# Mutating a minibinder against a GyrI-like protein

The target was a GyrI-like domain-containing protein from Thermoactinomycetaceae: MELQWVTVDAFDVRGISVTTDNACEMGAEPKIPHLWERFHNRKIWTINAGDTAPVVYGVYHRYEEGVNGSYRVLAGCPSDHVKMAEGIEELHIPVSTYAVFTSNKGPISRVVPETWMKIWEWFQQTDQIHRSFLYDFERYDGRACNPEQAIVEIYIGVDQPAVL

The starting design was an 86-residue minibinder: SDEEKRKKIREIRKKFDKRSDKYHKAAVKAYKKYLENGSDEDPEFSFDNLDDPSFYGSPGFFLAIAMAIFSYQQFVAQQISQILNQ

Co-folded model of the target and the binder:
């Protein structure tokens, strides 16, 4: 797992969203898997032959009480890849600083939970850097296409660090 | 206790491993079919019917399944974090 500290310029994402919480996702009808099903079935993300695959974002925002409350999840692509239509939202993500965690390469069912566990452990051990709970996002590019050999980037929003 | 926390974590992961394994297997099948034949088709799919072969061969299909697995595992990690903070 690799960790980087990155300031990301503001950008816009278009896609579809749900509001959920961890109790709902533990239940019989979790919303996040169905969000990604709708993302695909609405053809929000389309690859033409010969084109480079667009980046796909899973954005977590509008946290009500950090990890203990509700939050909103948007599945989308950069706004210039998505036409506005009924039910499509645009989200402006402002310039911000992120701790960026790049997964190891491997099976999705192994590397994604390992990466999230390492993220959690890292933030427990630091007392100088705190999650902002403004925006967190997963970034999927061509390295995520092979589910047996996937690499995923996870951007965790952090409070602006003190001058180093 | 740490052992009680580890037991809860194992139970949470066991509960969701079956779902994650099912999604992962579907993603692998779709990816392999895409490598064999390529497809410009983007058929609709449902997580309730992942065994329908009409879904396979679409690059959008296996990416959507992979992204659902990633987002689902973020949720599991958040639940584990809540237990460890108790």
């Amino acid at each position: 797992m690799e960790l980087q500290w990155v300031t990301v310029d503001a950008f816009d994402v278009r896609g579809i969203s749900v509001t959920t919480d961890n109790a709902c996702e533990m239940g019989a009808e979790p919303k996040i898997p169905h969000l990604w099903e709708r993302f695909h079935n609405r053809k929000i993300w389309t690859i033409n032959a010969g084109d480079t695959a667009p980046v796909v974002y899973g954005v977590y925002h509008r946290y009500e009480e950090g990890v203990n409350g509700s939050y909103r999840v948007l599945a989308g692509c950069p706004s210039d890849h998505v036409k506005m239509a009924e039910g499509i939202e645009e989200l402006h993500i402002p310039v911000s600083t992120y701790a960026v965690f790049t997964s190891n390469k491997g099976p999705i069912s192994r590397v994604v939970p390992e990466t999230w566990m390492k993220i959690w452990e890292w933030f427990q051990q630091t007392d100088q850097i705190h999650r902002s709970f403004l925006y967190d996002f997963e970034r999927y590019d061509g390295r995520a296409c092979n589910p047996e050999q996937a690499i995923v980037e996870i951007y965790i929003g952090v409070d602006q660090p003190a001058v180093l | 206790s740490d052992e009680e926390k580890r037991k809860k974590i194992r139970e949470i992961r066991k509960k969701f491993d079956k779902r994650s394994d099912k999604y992962h297997k579907a993603a692998v099948k779709a990816y392999k079919k895409y490598l064999e034949n390529g497809s410009d088709e983007d058929p609709e799919f449902s997580f309730d019917n992942l065994d329908d072969p009409s879904f396979y061969g679409s690059p959008g299909f296996f990416l959507a399944i992979a992204m659902a697995i990633f987002s689902y595992q973020q949720f599991v990690a958040q639940q584990i974090s809540q237990i460890l903070n108790q």

The binder's second helix lay along a site rich in aromatic rings, including target W36, Y60, W116, W120 and Y140. Its first helix reached target M26 and P147, and the connecting loop ran beside target E37, H40 and N41.

All the structures and binding effects we will discuss were predicted by computation, and none was measured. Each step mutated the working design, meaning the best binder so far.

## Step 1: A68P/Q82L

A68P/Q82L ranked worse than the start. A68 had rested against target W36, and Q82 had hydrogen-bonded to target V67 and N68. The mutant could not be placed reliably. Proline may have disrupted the helix, though leucine also removed a polar group.

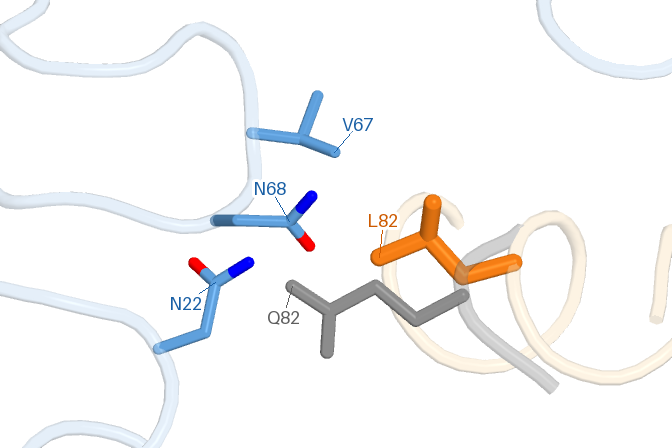
Q82L is shown near target N22, V67 and N68, with the old side chain gray, the new one orange and target residues blue. Dashes in these pictures mark polar contacts in a single prediction; the discussion ignores those that don't recur across predictions.

## Step 2: A64M/Q79R

A64M/Q79R left the ranking essentially unchanged. Methionine reached beyond alanine's partner, target H40, to W36, F39 and W45. Arginine only grazed target N22, whereas glutamine had touched both N22 and M26. The effects may have cancelled, and neither mutation was kept.

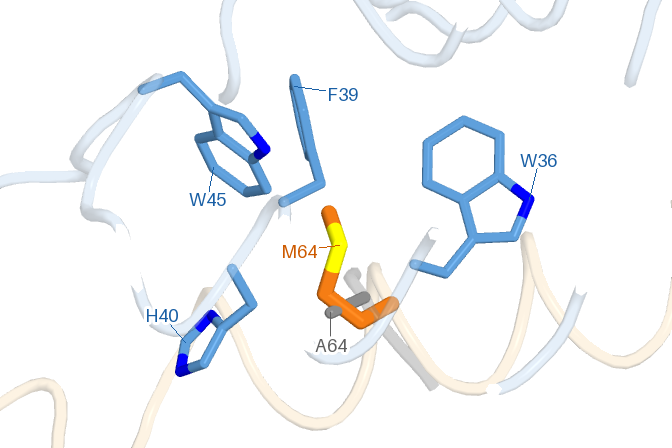
A64M is shown with target W36, F39, H40 and W45.

## Step 3: F70D

With F70D, predicted affinity stayed about level. Phenylalanine had packed against target V112, Y140 and V152, while aspartate retained only V112. The contacts did not explain why a charge was tolerated here. F70 stayed.

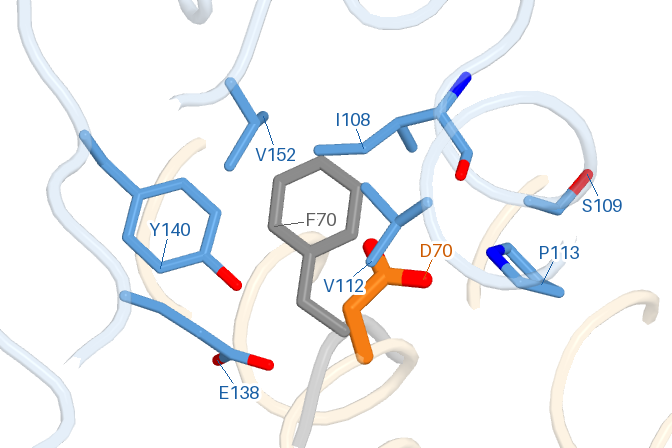
F70D appears among target V112, Y140 and V152.

## Step 4: E44N/F70Y

E44N/F70Y made no clear difference to the ranking. The loop asparagine kept target N41 and added a hydrogen bond to K43, while tyrosine added target I108 to the ring's neighbors. The start remained the working design.

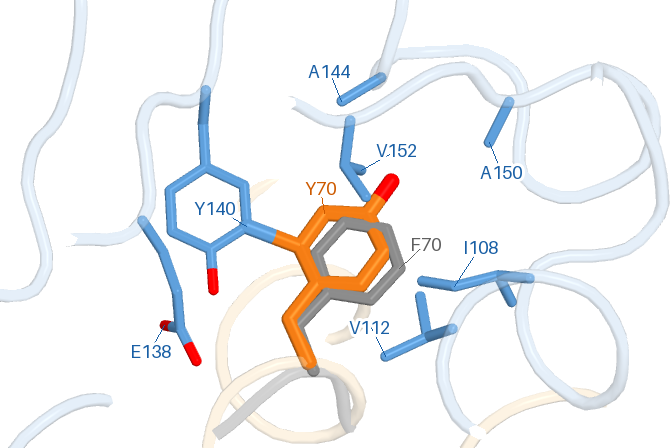
F70Y is drawn with target I108, V112, Y140 and V152.

## Step 5: P43L/L84Y

P43L/L84Y brought a predicted loss. The backbone of P43 had hydrogen-bonded to target H40, and L84 had leaned on target W120. No trustworthy complex emerged, so a looser loop or a crowded tyrosine remained only guesses.

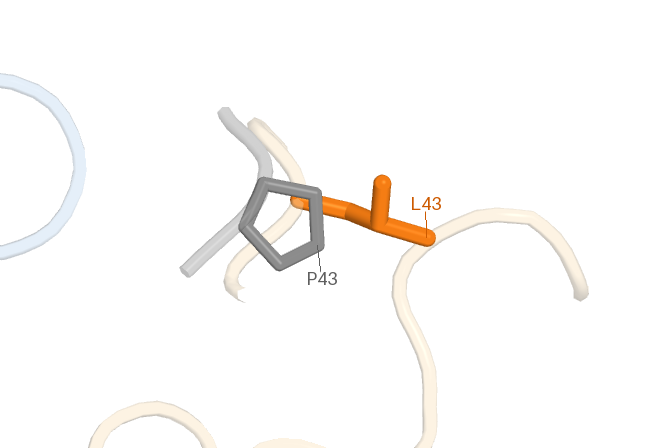
P43L is shown with no target residue close enough to draw.

## Step 6: M67Q

M67Q ranked better and became the working design. In the second helix, methionine had contacted target W36, V56 and Y140. Glutamine gave up V56, kept both rings and hydrogen-bonded to target H40, while binder P43 and G60 lost their backbone bonds to that histidine. A similarly long side chain with a polar tip probably suited this partly polar spot.

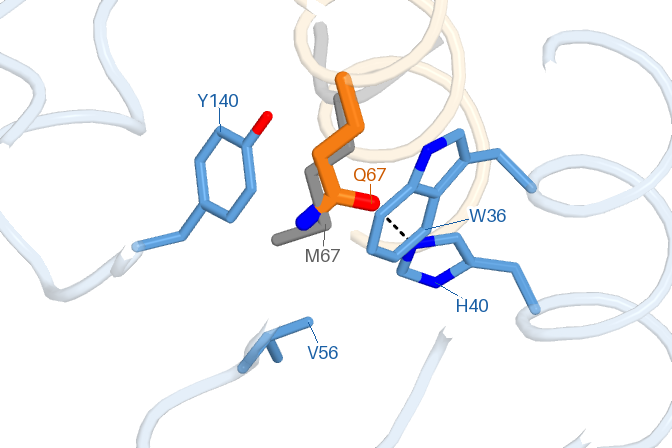
M67Q appears with target W36, H40, V56 and Y140.

## Step 7: F75A/V76F

F75A/V76F ranked about level with the working design and was set aside. F75 had spread across target N22, E25, M26, I32 and Y71, but alanine touched only E25. Position 76 met target M26 either way. New contacts, including binder I12 against M26, may have compensated.

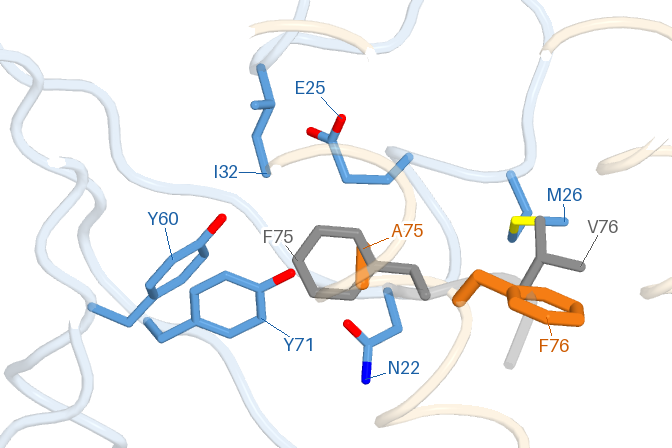
F75A/V76F is shown near target N22, E25, M26 and I32.

## Step 8: Y31F/Q73I

Predicted affinity was far lower with Y31F/Q73I. In the first helix, Y31 had covered target C145, N146 and P147; in the second, Q73 had met target V112 and P113. Both mutations removed polar groups, but without a dependable bound model the cause stayed unclear.

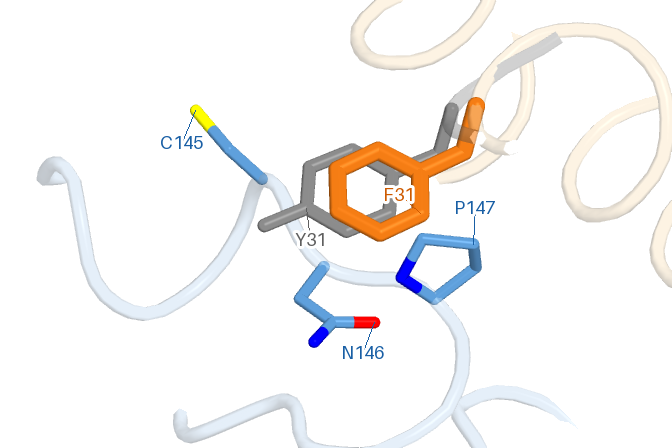
Y31F is drawn beside target C145, N146 and P147.

## Step 9: Y72L/Q74N

Y72L/Q74N gave a predicted gain, and both mutations were carried forward. Y72 had only brushed target P33, and leucine found no lasting partner. The shorter amide at 74 stayed against target W116 but traded a hydrogen bond with Y60 for one with W120. That fit may have helped, although neither mutation was tested alone.

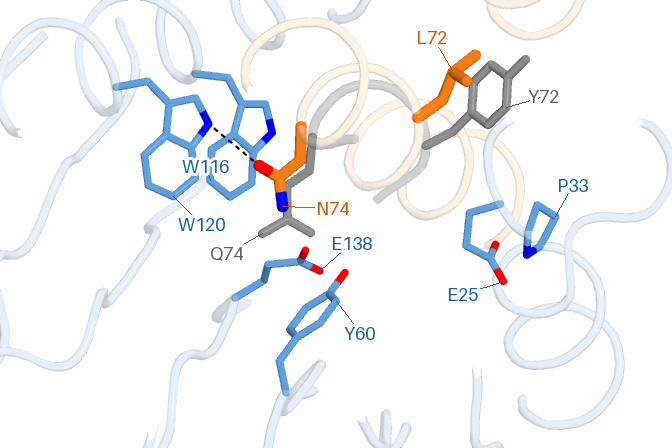
Y72L/Q74N appears with target P33, Y60, W116 and W120.

## Step 10: F16L/F70Y

F16L/F70Y ranked far worse. Position 16 kept target M26. F70 by now contacted target V112, W116, E138, V152 and I154; tyrosine gained Y140 but lost W116, E138 and I154, along with a backbone hydrogen bond to W116. Since step 4 had tolerated tyrosine, either the ring's surroundings had perhaps become more demanding or F16L contributed.

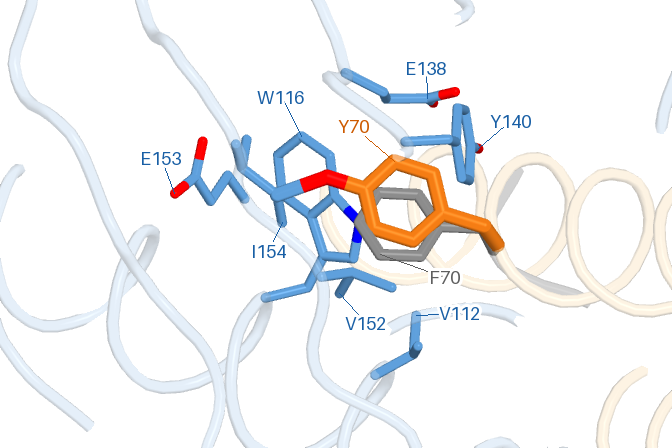
F70Y is shown among target V112, W116, E138, Y140 and I154.

## Step 11: K15R/A77G

A large predicted loss followed K15R/A77G. Either residue at 15 merely skimmed target M26. Alanine's methyl group had sat against target W116 and M117, whereas glycine held no stable contact, and binder F70 also lost W116. Missing packing and a more flexible helix were plausible causes.

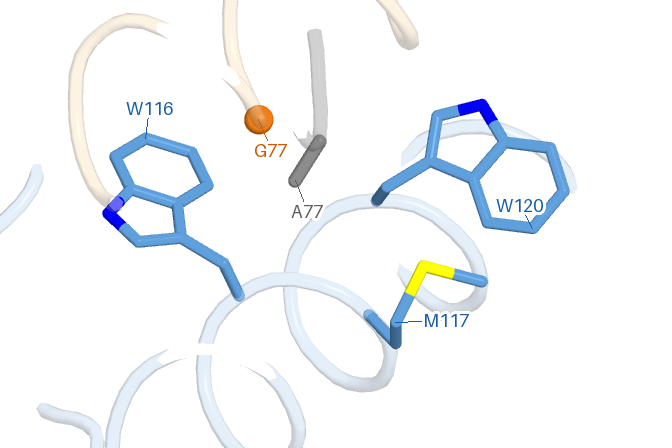
A77G is drawn with target W116, M117 and W120.

## Step 12: F47M/F75A

Predicted affinity was higher with F47M/F75A, which joined the working design. Methionine preserved the loop's contacts with target P33 and E37. Alanine kept only target N22 and M26 of the ring's partners. Nearby, binder D48 gained a hydrogen bond to target H34, and binder V76 met M26. Less bulk may have let these neighbors settle, but F75A had brought no gain in step 7, so the credit belonged to the pair.

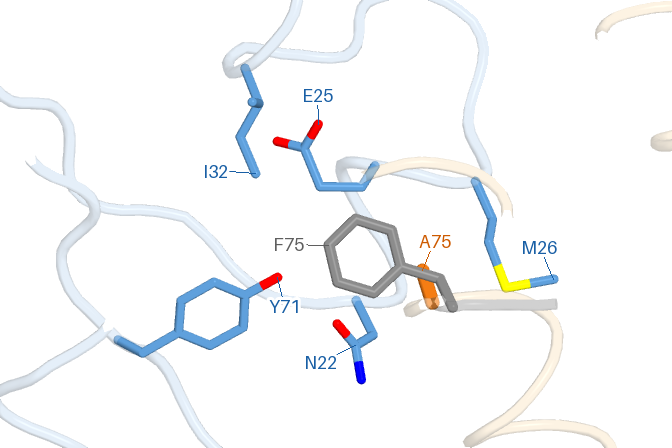
F75A appears near target N22, E25, M26 and I32.

## Step 13: I69T/L72F

I69T/L72F produced a large predicted loss. Isoleucine had pressed against target V112, while threonine scarcely reached target I108. Leucine at 72 had grazed target E25, and phenylalanine made no consistent contact. A smaller, polar residue at 69 may have suited this hydrophobic patch poorly.

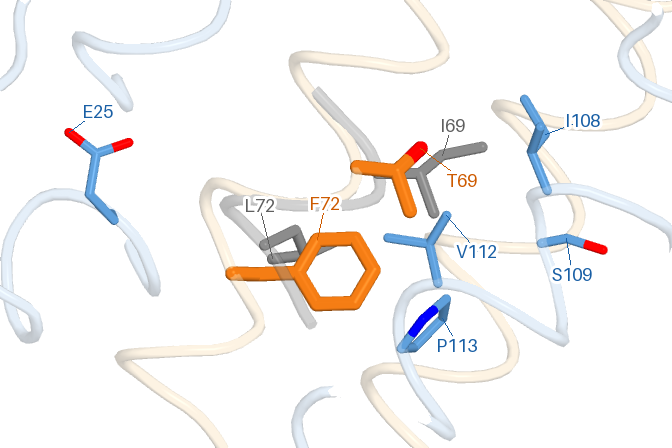
I69T/L72F is shown with target E25, I108 and V112.

## Step 14: Q73A

Q73A hardly moved the ranking and was not kept. Alanine retained glutamine's contacts with target V112 and P113 and added W116, suggesting that the amide was dispensable.

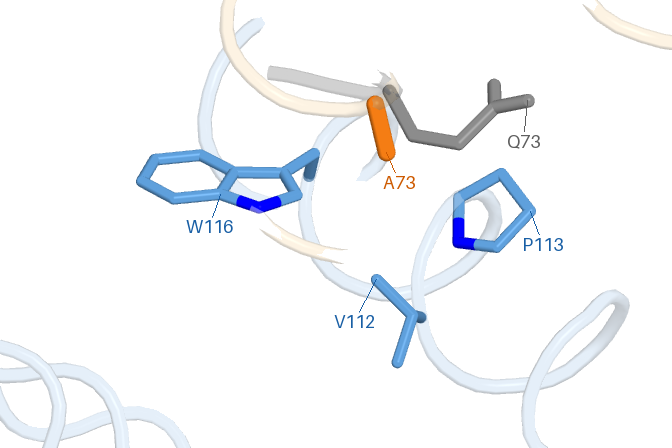
Q73A is drawn beside target V112, P113 and W116.

## Step 15: F70L/Q73I

With F70L/Q73I, predicted affinity was far lower. Leucine kept target V112, E138 and Y140 but lost W116, V152 and I154. Isoleucine added target W116 to glutamine's partners. Losing the ring may have hurt, but Q73I also featured in step 8, so its branched side chain was another suspect.

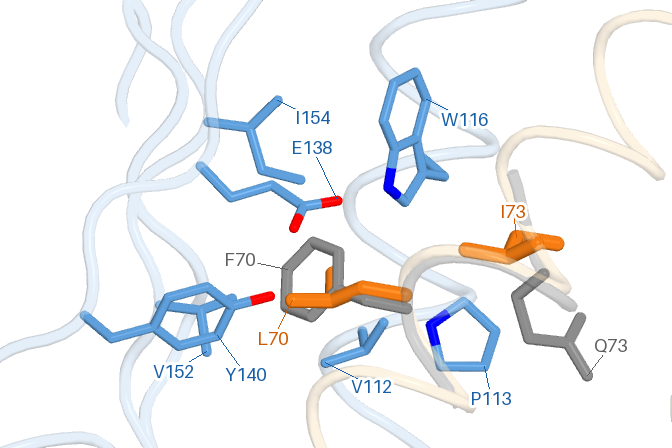
F70L/Q73I appears among target V112, P113, W116, Y140 and V152.

## The design with F47M/M67Q/Y72L/Q74N/F75A

The best design came from step 12 and ranked far better than the start, with a confidently predicted interface: SDEEKRKKIREIRKKFDKRSDKYHKAAVKAYKKYLENGSDEDPEFSMDNLDDPSFYGSPGFFLAIAQAIFSLQNAVAQQISQILNQ

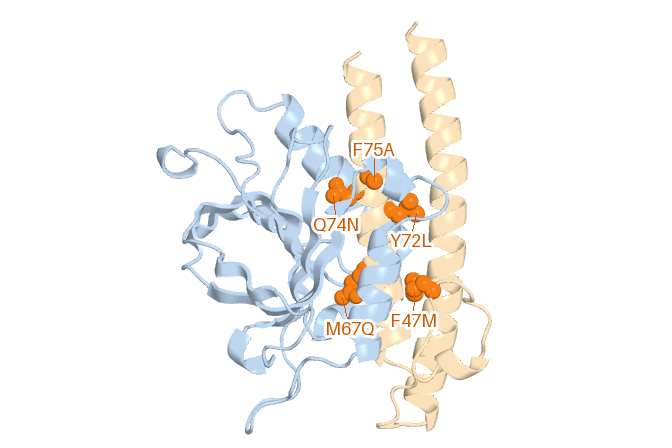
The final complex shows the target in pale blue and the binder in pale orange, with side chains that differ from the start as orange spheres.

What did this target want? The predictions favored a second helix combining close packing with well-placed polar groups. The clearest evidence was for glutamine at 67, against target W36 and Y140 and bonded to H40. Smaller residues were favored in pairs, L72 with N74 and M47 with A75, although N74's bond to target W120 was absent from the final model.

Hydrophobic binder residues I69, F70 and A77 covered the patch around target V112 and W116. Around them, binder H24 and Y31 held the target's P147 loop, F45 and M47 met target E37, and S81 and N85 hydrogen-bonded to target Q124.

The predictions argued against proline at 68, glycine at 77, threonine at 69, isoleucine at 73, and replacing F70 once it had engaged target W116. Each warning came from paired mutations, as did that against P43L/L84Y. Extra contacts alone did not ensure a predicted gain, and none of the retained mutations added appreciable bulk.